# A nanobody against MOB kinase activator 2

A glutamate on a loop of the target, MOB kinase activator 2 isoform X1, stood out at this site because all three of the nanobody's binding loops (CDRs) converged on it. Every structure and change in binding described here came from computer prediction, with nothing measured at the bench.

Target sequence: MVALTVLPPGVDQAEWLASNTVAFFKHINLFSSALSEFCTPSTCPTACGPGDTVYVWTDDHGRKLKCSAPLYFDYAMSYIQELLTDEEVFPTKAGKKQLFMLNSCPSTCPNFKPVSFINFFPGSVFPTGFVFLVQKVFLLFFRTLAHIYCSHYRETLALGLHPHLNTLFAHLTLFCQQHSLLDPEDTEPMQDLITALGQQA

Starting nanobody: DVQLQESGGGLVQAGGSLRLSCAASGSLTSFMSVGWWRQAPGKEREFVARIIGFQVDELADSVKGRFTISIDSAENTLALQMNRLKPEDTAVYYCFARFGREYWGQGTQVTVSS

Predicted structure:
């Protein structure tokens, strides 16, 4: 686990962050789609996290929206997808290298949103504020998994997906710790679980 | 849709200063990229300055050291402070924002007399 999160020698930090952001988006989006039938406006009328936390979306007008969990996470995944496909934020070297979309990827998965596979080459130029934008993305990744733990763990267990969820969450939280991507205030409601999963690694 | 409205343009003598402001109907902090472009008569629109991730990312070489770009999050305005203006800076200045879609203001005229 630790070897998968630490910046490899000779690798640019922004390239490392960018590659891992795309990988986490793919895995989190796929995992959440497997549970999407259980997360509805009637079952999750608010976007709840642990410790009575309610996630509130801030729209592009600065308005704070209390929305259902499925709407909140649809806004979150749409924001992330727009960011990942923006050439000023996630540039490709030698022009636009098209990401391979896996046509064998389960098109039968409900709510699957394929993300183009981006190859980041040495010498790619990232914007000065790149890490700040990555931090915003990783907060949304964290909230997505936190909601699943809080509101959909029973279904996760019933589907036998809990080992995968635990591994994905442990990987995400260790990566964020290694690169200072989350504030302690945001992770505190899950800290006992984060600590327990880190001790098992 | 997000709307952008520029202000602060006008006529100024060479060596003078102007401060352009761009008010947005949407939160400027929600955009991936915000900035300024300009278009002189008979020329193509050219890049001036941008902010990405709340940090100044780039200024055009022709304005480095003279222009400063900033966001006032409390006022939700994008500003361009233009110092030591030259006649070559005469153009219509456009506020620009991008989040997937591109949003452009109507432009404000800046005229620098010799």
């Amino acid at each position: 686990m630790v070897a998968l999160t630490v910046l490899p020698p000779g690798v640019d930090q922004a390239e490392w962050l960018a590659s891992n952001t795309v990988a986490f988006f793919k895995h989190i989006n796929l995992f959440s789609s497997a549970l999407s039938e259980f997360c509805t406006p009637s079952t999750c009328p608010t976007a709840c996290g642990p410790g009575d936390t309610v996630y509130v979306w801030t729209d592009d007008h600065g308005r704070k929206l209390k929305c259902s969990a499925p709407l909140y996470f649809d806004y979150a995944m749409s924001y992330i997808q727009e960011l990942l496909t923006d050439e000023e934020v996630f540039p490709t070297k030698a022009g636009k290298k098209q990401l391979f979309m896996l046509n064998s990827c389960p098109s039968t998965c409900p709510n699957f949103k394929p993300v183009s596979f981006i190859n980041f080459f040495p010498g790619s130029v990232f914007p000065t504020g790149f890490v700040f934008l990555v931090q915003k993305v990783f907060l949304l990744f964290f909230r997505t998994l936190a909601h699943i733990y809080c509101s959909h763990y029973r279904e996760t267990l019933a589907l036998g997906l809990h080992p995968h969820l635990n591994t994905l969450f442990a990987h995400l939280t260790l990566f964020c710790q290694q690169h200072s991507l989350l504030d302690p205030e945001d992770t505190e409601p899950m800290q006992d679980l984060i600590t327990a999963l880190g001790q098992q690694a | 849709d997000v709307q952008l409205q520029e202000s602060g343009g006008g006529l100024v003598q060479a060596g003078g200063s102007l401060r352009l402001s761009c008010a947005a109907s949407g939160s400027l902090t929600s955009f991936m990229s915000v900035g300024w472009w300009r278009q002189a008569p008979g020329k193509e629109r050219e890049f001036v300055a941008r902010i990405i991730g709340f940090q100044v990312d780039e200024l055009a070489d022709s304005v480095k050291g003279r222009f400063t770009i900033s966001i006032d999050s409390a006022e939700n305005t994008l500003a361009l402070q233009m110092n030591r203006l030259k006649p070559e800076d005469t153009a219509v200045y456009y506020c620009f924002a991008r989040f997937g879609r591109e949003y452009w203001g109507q432009g404000t005229q800046v005229t620098v007399s010799s």

Numbering ran sequentially along each chain, without an antibody scheme. The glutamate, target E88, formed salt bridges with binder R50 and R98 and a hydrogen bond with binder S33. Each candidate was made from, and compared with, the best design so far, called the parent.

## CDR2 at the target helix and CDR1 at the D60 loop

The first candidate carried F54W/G100N. Binder F54, in CDR2, had rested against F132 on a target helix, while G100, in CDR3, had grazed target E82. Predicted binding was reduced, and the parent stayed. No reliable bound arrangement emerged, so the loss could not be assigned to either enlarged residue.

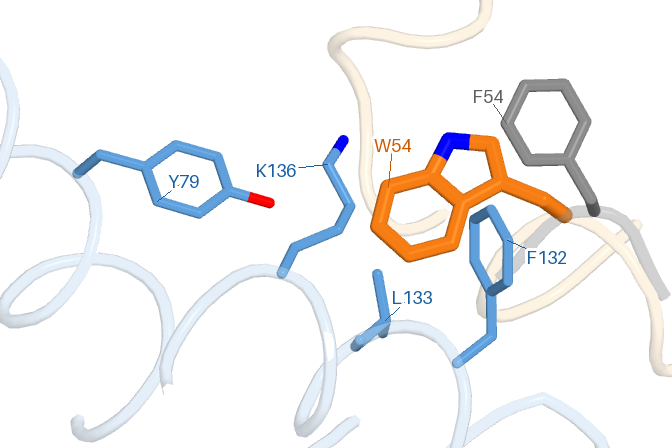
F54W overlaid on the parent's pose, with the old side chain gray, the new one orange, and target Y79, F132, L133 and K136 blue. In every panel, a dashed line is a polar contact in that particular model; the discussion ignores those that don't recur across predictions.

S27Q changed a CDR1 serine that had lightly touched the target loop residues D60 and H61 and the adjoining G62. The calculation disfavored it, and it was dropped. The complex could not be modelled confidently; glutamine may have been too long for this edge of the site.

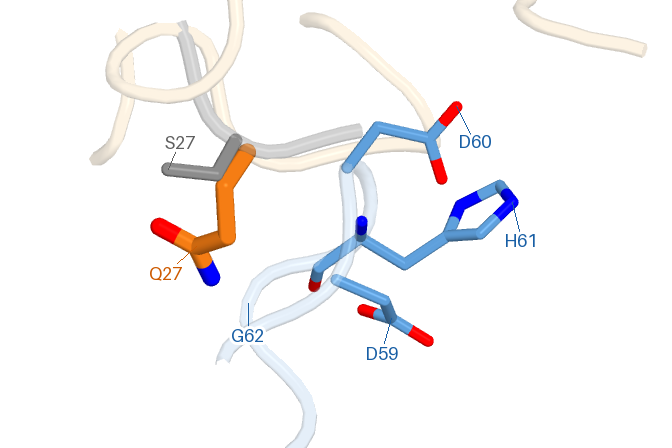
S27Q overlaid on the parent's pose beside target D60, H61 and G62.

F54Q exchanged the binder ring lying against target F132 for a polar amide. Predicted affinity rose, and this candidate became the parent. Q54 still lay against F132. Elsewhere, binder G100 gained a backbone hydrogen bond to target E82, and binder R50 lost its packing against E88. A flexible side chain may have let the nanobody settle differently.

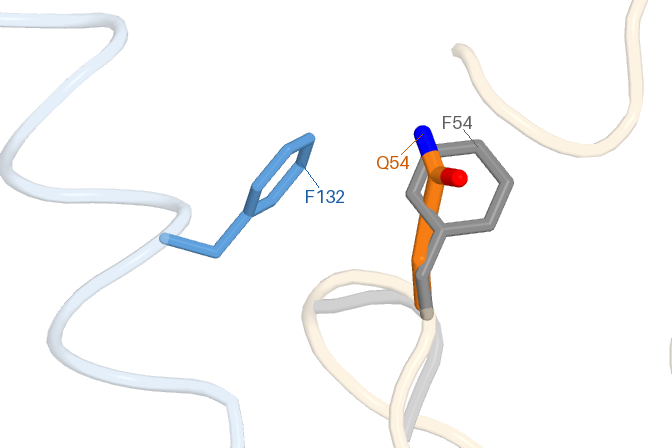
F54Q beside target F132.

G53V added a branched side chain to a CDR2 glycine that had skimmed target G129, F132 and L133. The result was a large predicted loss, and glycine was retained. With no dependable structure to inspect, crowding against the helix was a plausible cause, as was a backbone turn that needed glycine's flexibility.

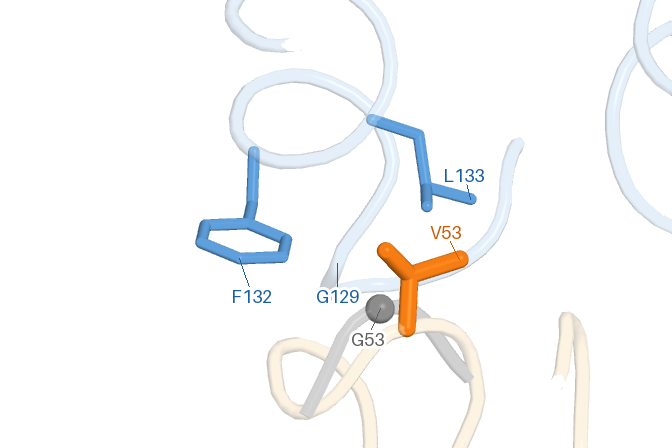
G53V overlaid on the parent's pose near target G129, F132 and L133.

## Around target L83 and the flanking loops

M32I/Q55V altered CDR1 and CDR2 together. Binder M32 had contacted target E82, L83 and D86, and binder Q55 had leaned on target T128 and G129. Predicted binding improved, and both mutations were carried forward. I32 kept L83 and D86, while V55 kept T128 and G129. Compact branched side chains have less freedom to lose on binding, which may have helped, but neither mutation was tested alone.

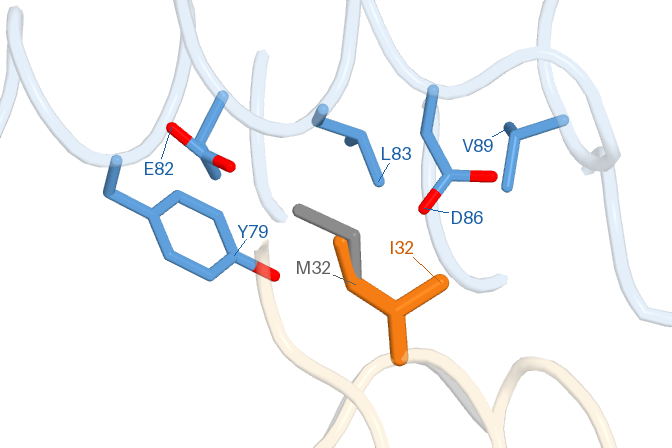
M32I among target E82, L83, D86 and V89.

S27D/S30Y came next. Binder S27 by then shared a backbone-to-backbone hydrogen bond with target D60, and binder S30 just reached D59 and D60. Predicted binding was essentially unchanged, so the parent stood. D27 preserved the hydrogen bond and nestled against H61 and G62, while Y30 lay against D59, D60 and Y79. The added contact brought no net benefit, perhaps because D27 put a negative charge beside an acidic loop.

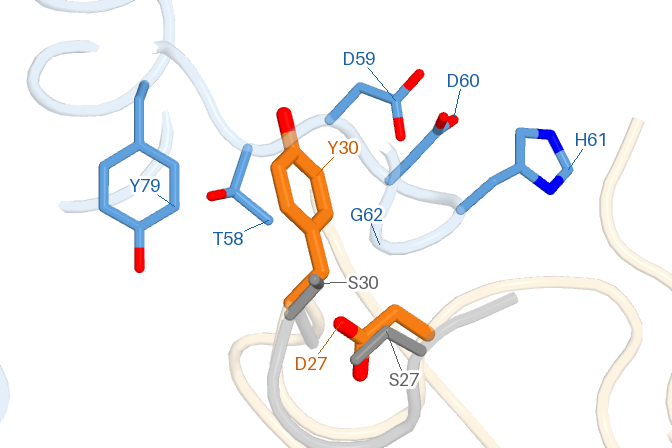
S27D/S30Y with target D59, D60, H61, G62 and Y79.

V55L lengthened the binder side chain resting on target T128 and G129. Predicted affinity fell sharply, and valine stayed. The nanobody could not be placed with confidence. Length alone seemed a poor explanation, since glutamine had fitted here earlier; leucine's bulky fork, farther from the backbone than valine's, may have suited the loop badly.

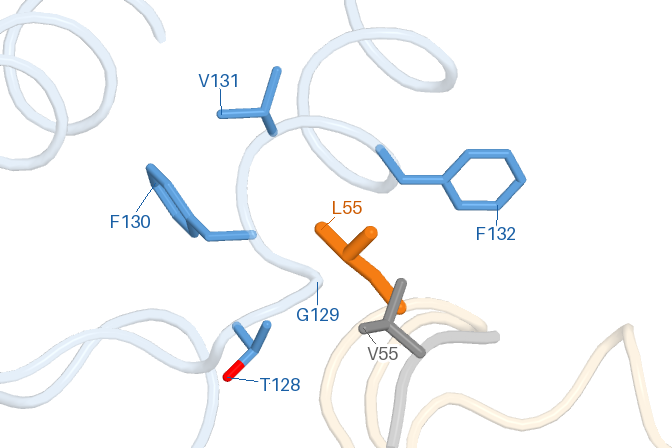
V55L overlaid on the parent's pose along target T128 to F132.

V56N put an amide in place of a CDR2 valine that had only brushed target T128. It was strongly disfavored by the calculation and set aside. No trustworthy pose resulted, and so faint an original contact did not explain the loss.

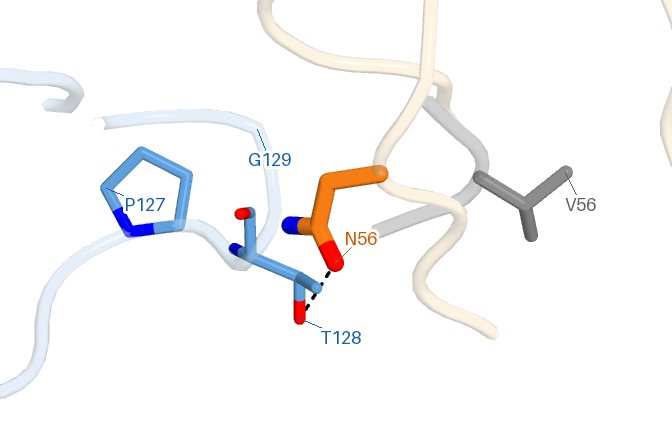
V56N near target P127, T128 and G129.

I32V trimmed a carbon from the binder residue seated against target L83 and D86. This gave a predicted gain and a new parent. V32 contacted the helical leucines L83 and L133, binder F99 also reached L83, and binder S33 recovered its hydrogen bond to E88. The smaller side chain probably allowed a closer fit to this hydrophobic patch.

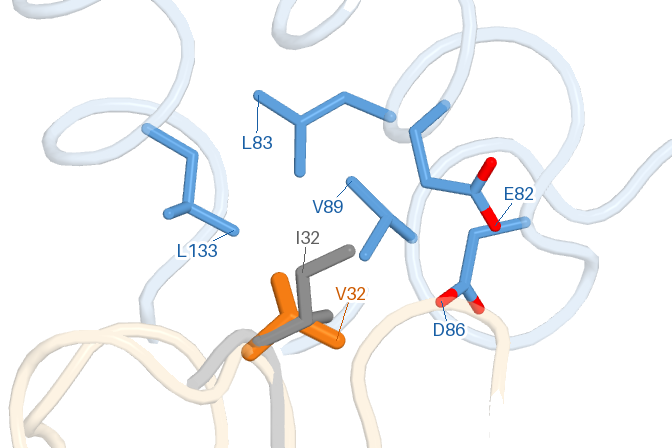
I32V among target L83, D86, V89 and L133.

## Close approaches along CDR1 and CDR2

G53R introduced a long, charged side chain where the binder's glycine had made glancing contact with target G129, F132 and L133. It was predicted to be very harmful and was not kept. No convincing complex was obtained. As with valine, a lack of room or a strained backbone could have been responsible.

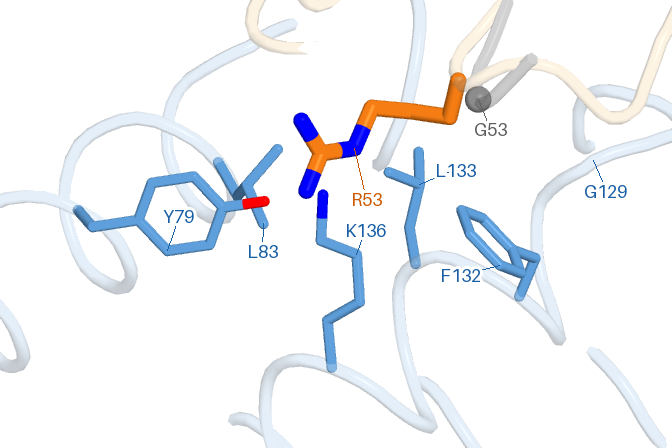
G53R overlaid on the parent's pose near target G129, F132, L133 and K136.

V56N was then tried in the parent carrying V32, where binder V56 again lay at the fringe of target T128. Predicted binding was greatly reduced, leaving the parent in place. N56 remained marginal to T128, while binder S27, over in CDR1, lost its contact with H61. The local contacts offered no explanation; valine may have supported the shape of CDR2 itself.

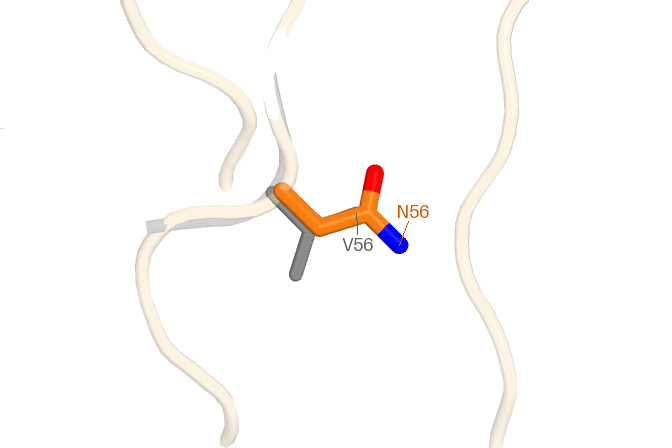
V56N, with no target residue near enough to be drawn.

G26K/V32Y enlarged two CDR1 residues. G26 had scarcely met target D60 and H61, whereas V32 had sat against L83 and L133. A large predicted loss followed, and the pair was discarded. The binding geometry was uncertain. Tyrosine might have overfilled the leucine patch, although the lysine could also have contributed.

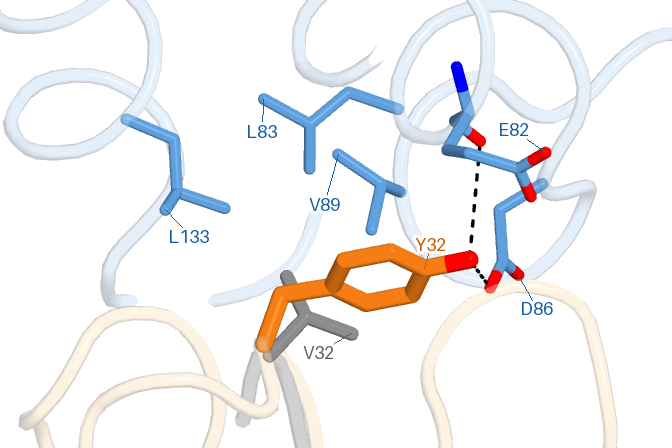
V32Y among target E82, L83, D86 and L133.

In S27T/G53S, the mutations fell on binder S27, which had bonded to the target D60 backbone and touched H61, and on G53, which had hovered by G129, F132 and L133. Predicted affinity fell steeply, and neither was adopted. T27 kept the D60 bond and hydrogen-bonded to the G62 backbone. S53 pressed against L133, and target F132 exchanged binder Q54 for V55 as a partner. Even serine may therefore have displaced CDR2, though the pairing left its role unproven.

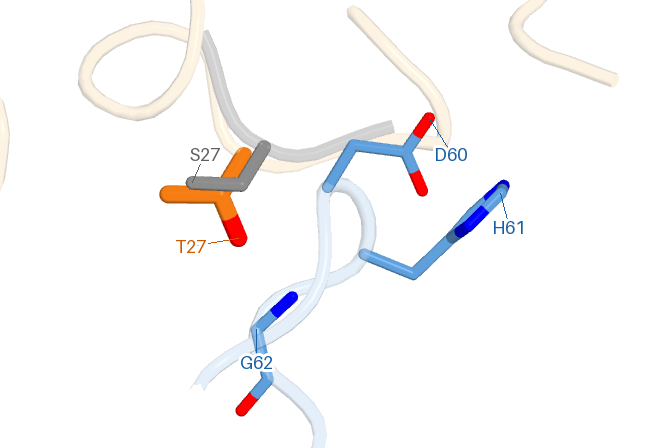
S27T beside target D60, H61 and G62.

## Hydrogen bonds to the target backbone

D57N removed the charge from a CDR2 aspartate that had lain against target P127 and hydrogen-bonded to the T128 backbone. The calculation strongly disfavored it, so aspartate remained. No reliable pose was available, but a carboxylate generally accepts hydrogen bonds more strongly than an amide, which may have mattered here.

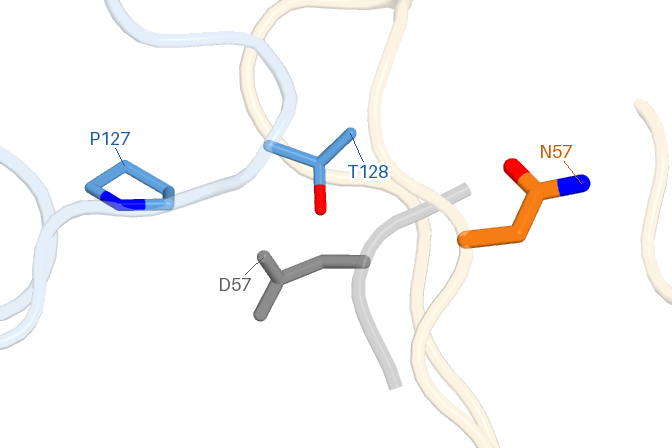
D57N overlaid on the parent's pose beside target P127 and T128.

S30L/G53R replaced binder S30, which had touched target D60 and hydrogen-bonded to its backbone, along with the glycine bordering G129, F132 and L133. Predicted binding was much reduced, and the parent was retained. The new contacts could not be established. G53R alone had already produced a large predicted loss, so the effect of S30L remained unknown.

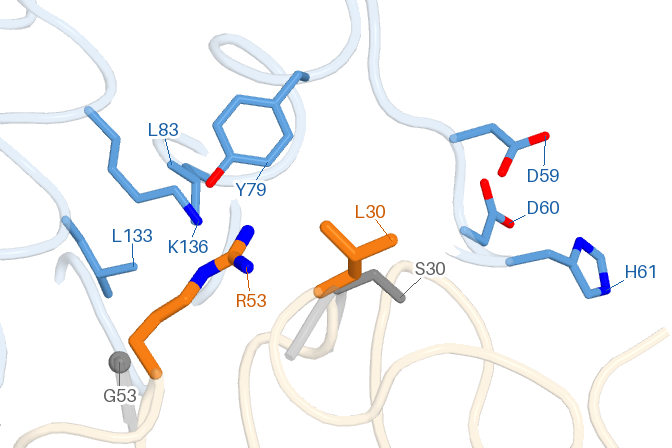
S30L/G53R overlaid on the parent's pose near target D60, Y79, L83 and L133.

## The whole interface

The best design was the I32V candidate, which differed from the start by M32V/F54Q/Q55V. Its predicted binding was greatly improved over the start, and its interface was modelled with moderate confidence.

Final nanobody: DVQLQESGGGLVQAGGSLRLSCAASGSLTSFVSVGWWRQAPGKEREFVARIIGQVVDELADSVKGRFTISIDSAENTLALQMNRLKPEDTAVYYCFARFGREYWGQGTQVTVSS

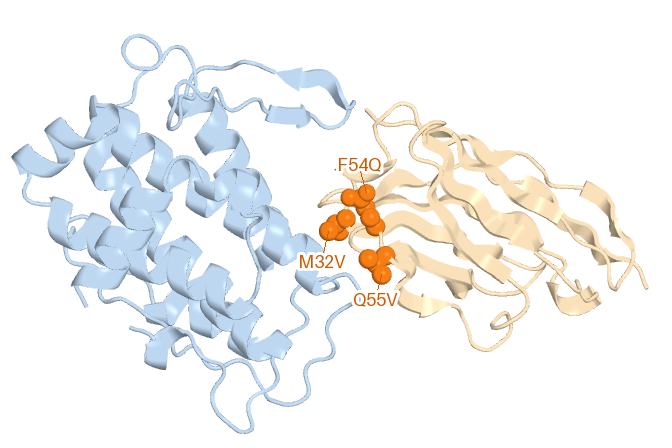
The final complex, with the target pale blue, the binder pale orange and the side chains changed by M32V/F54Q/Q55V as orange spheres.

The designs favored by the predictions met the target's acidic center with positive and polar groups: binder R50 and S33 at E88, and R98 at D86 and E88. Binder F99 covered target Y79, E82 and L83, and binder I52 spanned E88 and P127. These positions were never varied, so their importance rested on modelled contacts alone. The G100 backbone added a bond to target E82, while serines 27 and 30 held the D60 backbone.

Among the varied binder positions, the predictions favored a small hydrophobic valine at 32 against the leucine patch, glycine at 53, glutamine over phenylalanine at 54, valines at 55 and 56, and aspartate at 57 facing the T128 backbone. They argued against adding a side chain at 53, and against glutamine at 27, leucine at 55, or asparagine at 56 or 57. Overall, they favored compact side chains and preserved hydrogen bonds over added bulk.